# A minibinder against a polyketide cyclase from *Corynebacterium bovis*

The binder covers two adjoining surfaces of this polyketide cyclase: an exposed β-strand, which it pairs with through backbone hydrogen bonds, and a helical patch where aromatic rings lie among arginines. All structures and outcomes described here come from computer modelling and have not been checked by measurement.

Target sequence: MSGVTGAPGHDGHPDSGFAPERFRAEESVDIDARPETVFDIVTDVRRTPEWSPVVAEASLREGTAGDDGRPTVGSVIVGVNRKGDRTWTTESRVDVVERPSRFVWTVAGGVVTWGYRIDATDSGCSLTETWHVNDEGFAFFRDRYGDDAAAQLESRRDDALSGIPATLDRIRRIAEAVGVDAEPGDDGA

Starting binder: MSLKEFMERLERVKEGKPKTGEEIIEALVKELQGVAEVEKDEDGEKVLVISFLGNKIVFPVKESFLKELEEHVDDIDDYILDQFLDFLLSR

At the outset, binder strand 3 runs along target residues Thr87 to Thr90. Binder helix 4 lies against target Phe141 and Tyr145, with its aspartates facing target Arg144 and Arg156. Each trial modifies the parent sequence, the best design up to that point. Residues belong to the binder unless labelled as the target's.

## Trial 1: p.Gly54Gln + p.Leu85Met

For the p.Gly54Gln + p.Leu85Met variant, binding probably improves, and it becomes the parent sequence. In helix 4, Met85 keeps leucine's packing on target Phe141 and Tyr145, adds target Phe140 and Arg144, and makes a backbone hydrogen bond to target Arg156. A flexible sulfur-containing chain plausibly suits these rings, though loop residue Gln54 also gains light contacts. Asp82 switches its salt bridge from target Arg156 to Arg144.

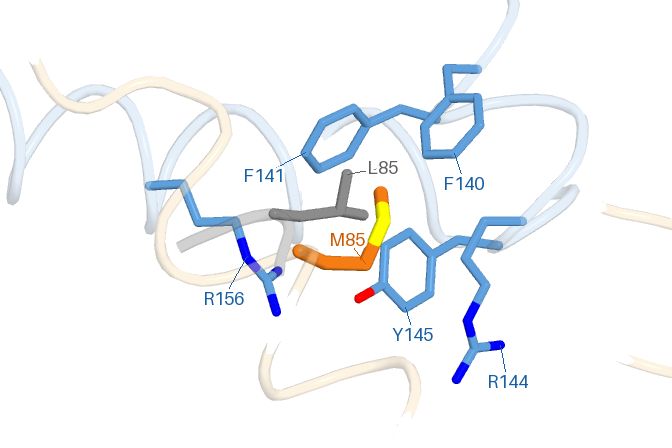
Binder p.Leu85Met with target Phe140, Phe141, Arg144, Tyr145 and Arg156, showing the old side chain in gray, the new in orange and target residues in blue. These views use one predicted model apiece and draw its polar contacts as dashes; some don't hold up in repeat predictions, and the text doesn't count them.

## Trial 2: p.Gln54Arg + p.Asp86Glu

Introducing p.Gln54Arg + p.Asp86Glu leaves predicted affinity about the same, so the parent sequence stays. Arg54 gains a salt bridge to target Glu91, while Glu86 trades target Arg156 for Lys83. Met85 loses its contact with target Arg144 and its hydrogen bond, perhaps cancelling the gain.

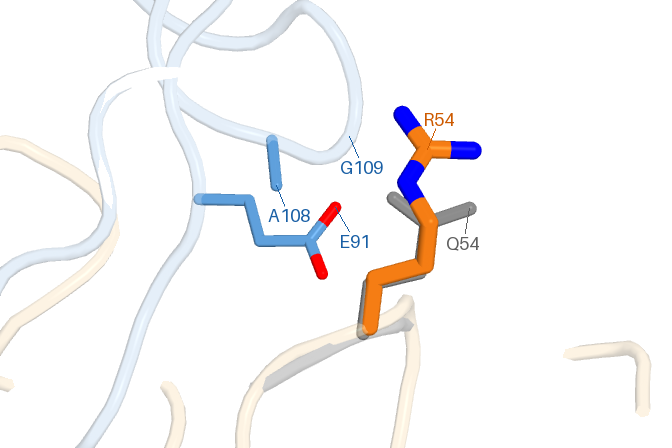
Binder p.Gln54Arg with target Glu91, Ala108 and Gly109.

## Trial 3: p.Ile57Tyr + p.Leu81Tyr

For this binder, p.Ile57Tyr + p.Leu81Tyr is predicted to hinder binding and is discarded. Tyr57, in strand 3, rests more fully against target Trp88, and Tyr81, in helix 4, adds a hydrogen bond to the backbone of target Phe140. However, Met85 loses target Arg144 and Tyr145, suggesting that the added bulk unseats it.

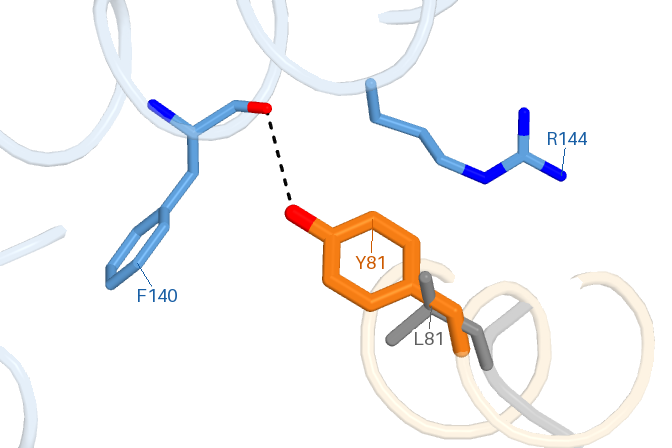
Binder p.Leu81Tyr with target Phe140 and Arg144.

## Trial 4: p.Gln54Met + p.Asn55Asp + p.Phe87Tyr + p.Leu89Ile

In the p.Gln54Met + p.Asn55Asp + p.Phe87Tyr + p.Leu89Ile mutant, modelled binding is greatly diminished, and the parent sequence stands. The first three positions keep similar contacts. In the tail, Leu89 hydrogen-bonds through its backbone to target Trp131 and packs against that residue, Val133 and Leu153. Ile89 loses these and shifts toward target Val112 and Phe141. Branching near the backbone may fit poorly here, although the new charge on Asp55 could also contribute.

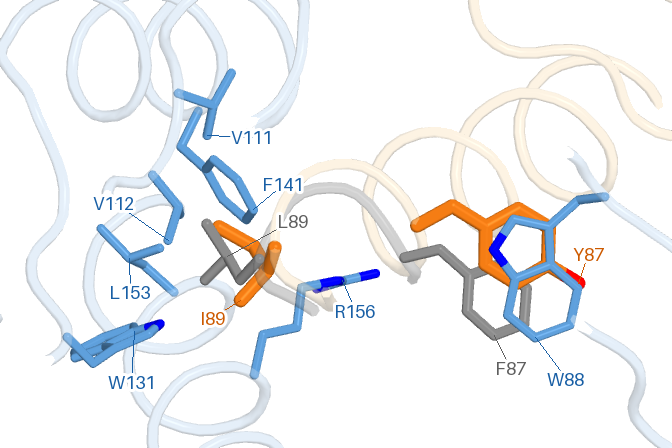
Binder p.Leu89Ile + p.Phe87Tyr with target Trp88, Val112, Trp131, Phe141 and Leu153.

## Trial 5: p.Gln54Lys + p.Asn55Ile

The computed effect of p.Gln54Lys + p.Asn55Ile on binding is favorable, and both changes carry forward. Where Asn55 rests on target Thr90, Ile55 reaches target Trp88 and Ala108, a plausible match for a nonpolar, strand-favoring residue. Lys54 only grazes the surface but brings positive charge near target Glu91.

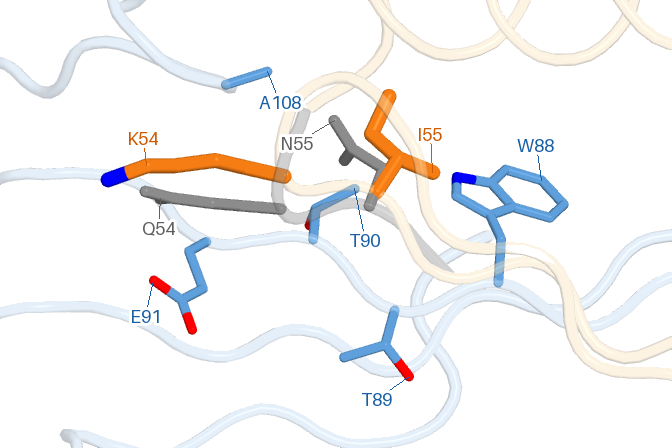
Binder p.Asn55Ile + p.Gln54Lys with target Trp88, Thr89, Thr90, Glu91 and Ala108.

## Trial 6: p.Asp82Phe + p.Met85Leu

The p.Asp82Phe + p.Met85Leu variant is expected to bind far worse and is dropped. Phe82 leans on target Arg156 but cannot replace the aspartate's salt bridge to target Arg144 or hydrogen bond to Tyr145. Leu85 and Leu3 also lose target Arg144. Since the starting binder accommodates Leu85, removing the aspartate is the likelier cause.

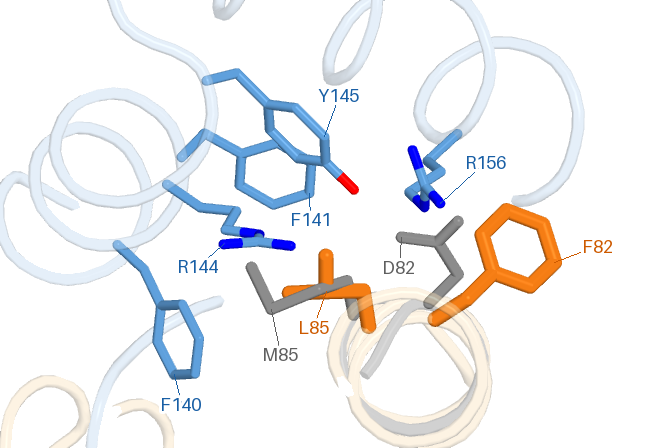
Binder p.Met85Leu + p.Asp82Phe with target Phe140, Phe141, Arg144, Tyr145 and Arg156.

## Trial 7: p.Leu53Asn + p.Val58Ile

With p.Leu53Asn + p.Val58Ile, binding probably improves, giving a new parent sequence. Loop residue Asn53 keeps leucine's contact with target Phe140 and adds a hydrogen bond to the backbone of target Ala108. Ile58 preserves the strand pairing with target Thr87 and now packs against it too. Either addition could account for the gain.

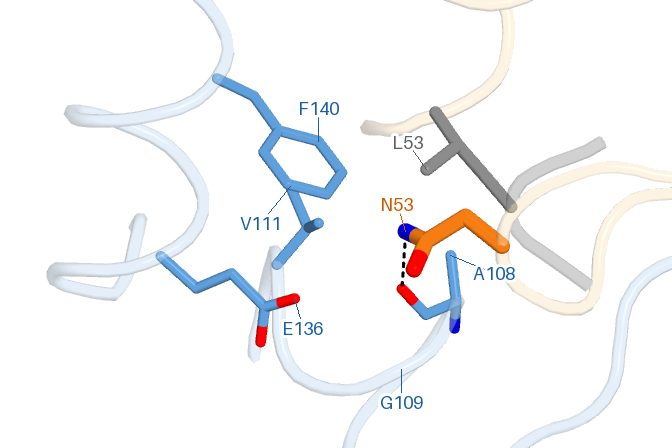
Binder p.Leu53Asn with target Ala108, Gly109, Val111, Glu136 and Phe140.

## Trial 8: p.Leu3Phe + p.Gln83Glu + p.Phe87Lys

Introducing p.Leu3Phe + p.Gln83Glu + p.Phe87Lys increases predicted affinity, and all three are kept. In helix 1, Phe3 presents a broader face to the same target residues, Phe140, Asp143 and Arg144, and Met7 gains contact with the last two. In helix 4, Glu83 turns a hydrogen bond with target Arg86 into a salt bridge. Lys87 still lies on target Trp88 but brings like charge near that arginine, a cost the other changes may outweigh.

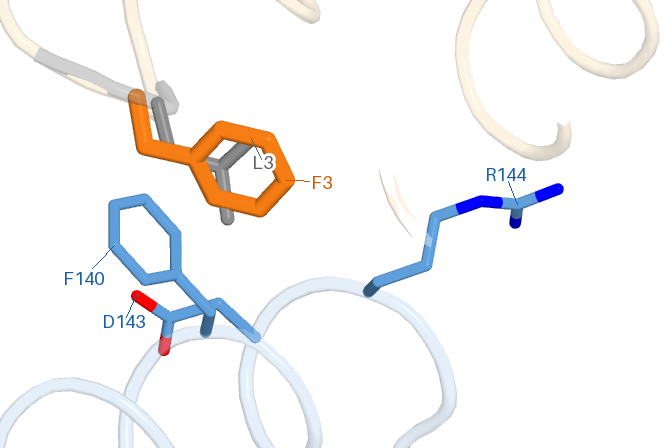
Binder p.Leu3Phe with target Phe140, Asp143 and Arg144.

## Trial 9: p.Glu83Arg + p.Leu88Arg + p.Leu89Ile + p.Arg91Asn

For this binder, p.Glu83Arg + p.Leu88Arg + p.Leu89Ile + p.Arg91Asn is predicted to hinder binding severely and is rejected. The variant cannot be placed reliably on the target, so explanations rest on the old contacts. Arg83 would repel target Arg86, and Arg88 puts charge where leucine meets target Val111, Phe140 and Phe141. Ile89 recurs from trial 4, and Asn91 cannot keep the salt bridge to target Glu129.

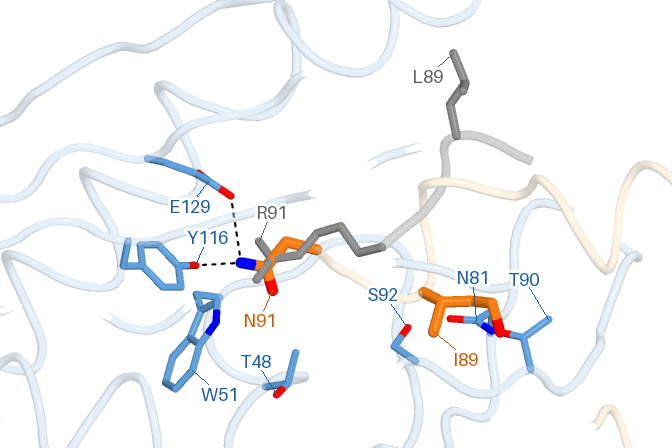
Binder p.Arg91Asn + p.Leu89Ile with target Trp51, Asn81, Thr90, Tyr116 and Glu129.

## Trial 10: p.Asn53His + p.Lys54Met + p.Asp78Leu + p.Tyr79Phe

In the p.Asn53His + p.Lys54Met + p.Asp78Leu + p.Tyr79Phe mutant, modelled binding is roughly preserved, and the parent sequence remains. His53 keeps the bond to target Ala108 and adds one to target Glu136. Met54 and Leu78 retain packing but forfeit salt bridges to target Glu91 and Arg144, respectively, while Phe79 loses a hydrogen bond to target Arg86. These polar links seem dispensable or compensated.

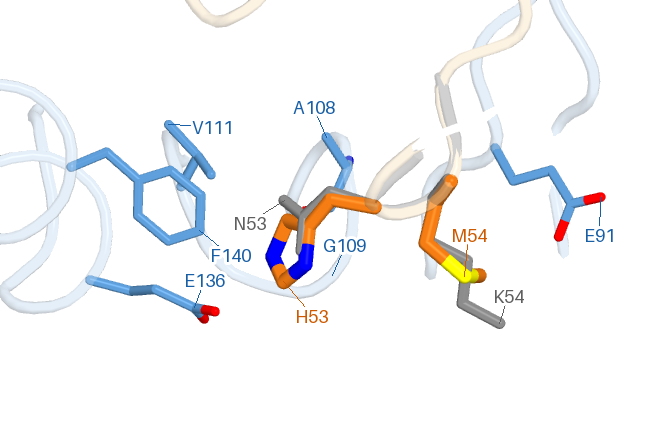
Binder p.Lys54Met + p.Asn53His with target Glu91, Ala108, Glu136 and Phe140.

## Trial 11: p.Phe52Gln + p.Lys56Asn + p.Glu68Val + p.Asp86Ala

The computed effect of p.Phe52Gln + p.Lys56Asn + p.Glu68Val + p.Asp86Ala is about neutral, and none is adopted. Gln52 leaves target Phe140, and Val68 and Ala86 give up salt bridges to target Arg86 and Arg156, respectively. Asn56 keeps its backbone pairing with target Thr89 and adds another hydrogen bond. That bond, and relief of the repulsion between Glu68 and target Asp85, may offset the losses.

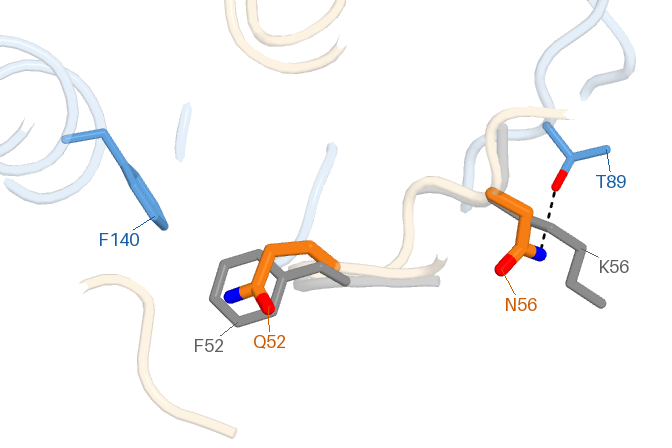
Binder p.Lys56Asn + p.Phe52Gln with target Thr89 and Phe140.

## Trial 12: p.Asp78Tyr + p.Ser90Leu + p.Arg91Ile

The p.Asp78Tyr + p.Ser90Leu + p.Arg91Ile variant brings no clear predicted gain or loss and is set aside. Tyr78 packs on target Arg144 instead of pairing with its charge. The tail exchanges polar bonds to target Trp88, Trp114, Tyr116 and Glu129 for nonpolar contact with target Trp88, Ala160 and Val55. Either chemistry appears acceptable there.

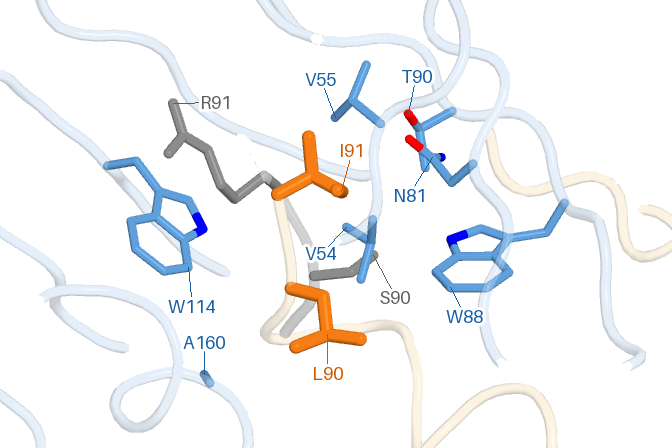
Binder p.Arg91Ile + p.Ser90Leu with target Val55, Trp88, Thr90, Trp114 and Ala160.

## Trial 13: p.Gln33Lys + p.Phe84Tyr

For the p.Gln33Lys + p.Phe84Tyr variant, binding probably persists unchanged, so the parent sequence is retained. Neither position touches the target consistently before or after, and the loss of contact between Phe52 and target Phe140 has little apparent cost.

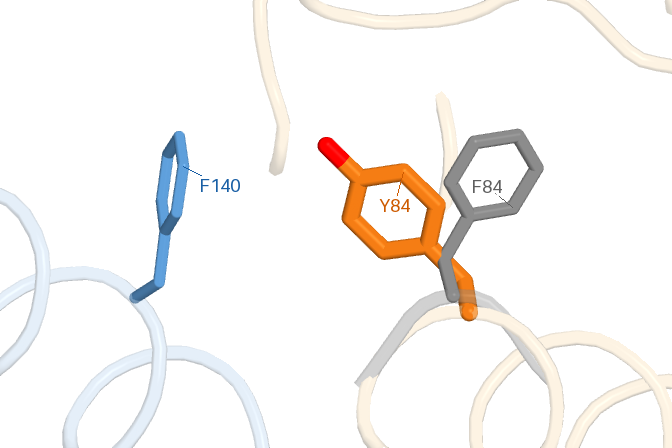
Binder p.Phe84Tyr with target Phe140.

## Trial 14: p.Ile55Val + p.Leu88Glu

Introducing p.Ile55Val + p.Leu88Glu leaves expected affinity much the same, and neither change is kept. The shorter Val55 only brushes target Ala108. Glu88 loses target Phe141 but still packs on target Val111 and Phe140, and hydrogen-bonds to the backbone of target Gly109. This site can apparently accept a charge that finds a polar partner.

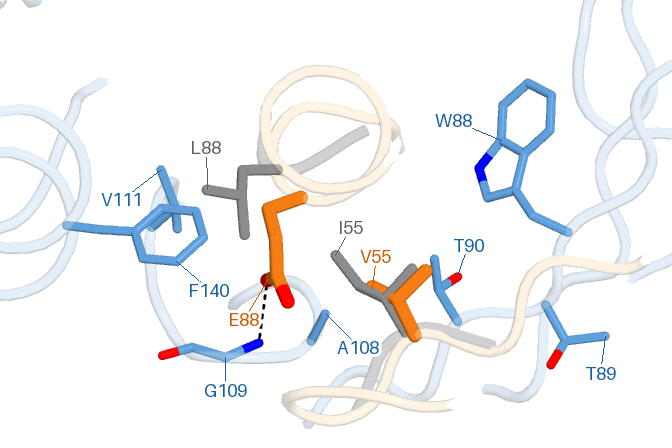
Binder p.Leu88Glu + p.Ile55Val with target Trp88, Ala108, Gly109, Val111 and Phe140.

## Trial 15: p.Lys56Arg + p.Glu68His + p.Leu89Met

For this binder, p.Lys56Arg + p.Glu68His + p.Leu89Met is roughly binding-neutral in the model, and the parent sequence holds. Arg56 keeps the strand pairing, while His68 sheds both attraction to target Arg86 and repulsion from target Asp85. Unlike Ile89 in trial 4, Met89 retains target Leu153 while reaching target Val112 and Phe141, consistent with a preference for chains unbranched near the backbone.

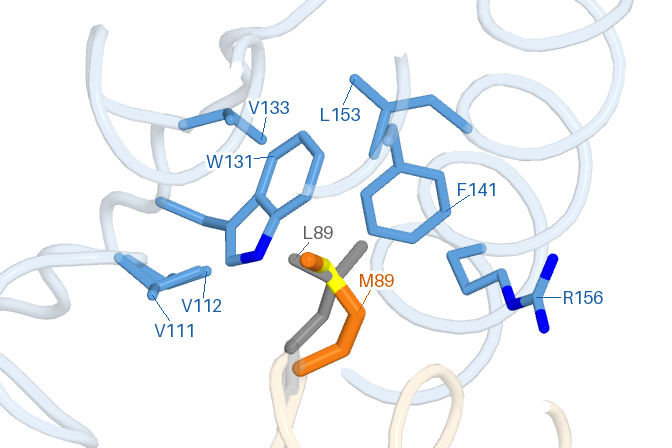
Binder p.Leu89Met with target Val112, Phe141, Leu153 and Arg156.

## Trial 16: p.Lys56Val + p.Ile57Leu + p.Asp74Gly + p.Tyr79Phe

In the p.Lys56Val + p.Ile57Leu + p.Asp74Gly + p.Tyr79Phe mutant, predicted binding is enhanced, and all four changes are kept. The contacts do not explain why. Val56 pairs with target Thr89 as before, Leu57 still only skims target Thr87 and Trp88, loop position 74 stays clear of the target, and Phe79 loses the hydrogen bond to target Arg86. Valine's preference for strands might help.

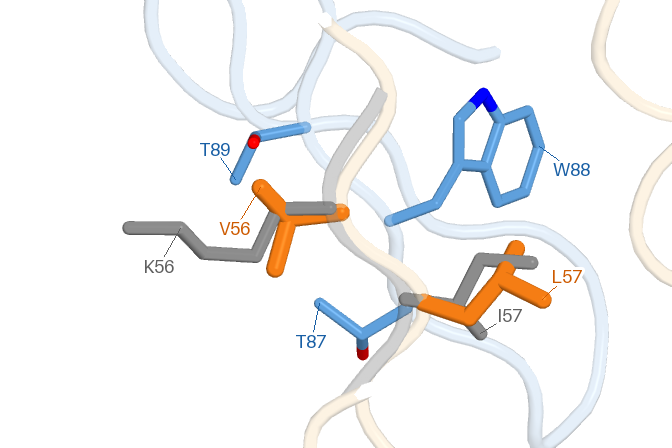
Binder p.Lys56Val + p.Ile57Leu with target Thr87, Trp88 and Thr89.

## The resulting design

The trial 16 variant is the best overall, with a confidently modelled interface and far better predicted binding than the starting binder.

Final binder: MSFKEFMERLERVKEGKPKTGEEIIEALVKELQGVAEVEKDEDGEKVLVISFNKIVLIFPVKESFLKELEEHVGDIDDFILDEFMDKLLSR

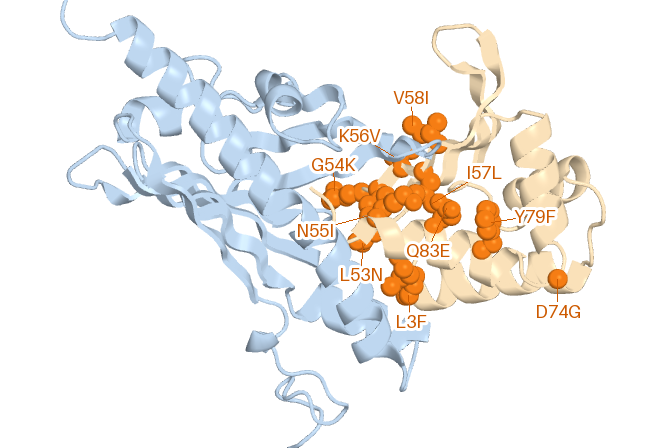
The whole final complex, with the target pale blue, the binder pale orange and side chains that differ from the start as orange spheres.

## What this target wants from a binder

Every trial combines changes, so preferences at single positions are inferences. Along the target's exposed strand, the predictions favor backbone pairing from positions 54, 56 and 58 to target Glu91, Thr89 and Thr87. They also favor nonpolar side chains at 55 and 58, and a hydrogen-bonding residue at 53 for the backbone of target Ala108.

On the helical patch, they favor methionine at 85 and phenylalanine at 3 around target Phe140, aspartate at 82 for target Arg144 and Tyr145, and glutamate at 83 for target Arg86. Position 89 suits leucine or methionine against target Leu153. Salt bridges from positions 54, 68, 78, 86 and 91 appear replaceable.

The predictions argue against phenylalanine at 82, isoleucine at 89, paired tyrosines at 57 and 81, and arginines at 83 and 88 facing this already arginine-rich surface.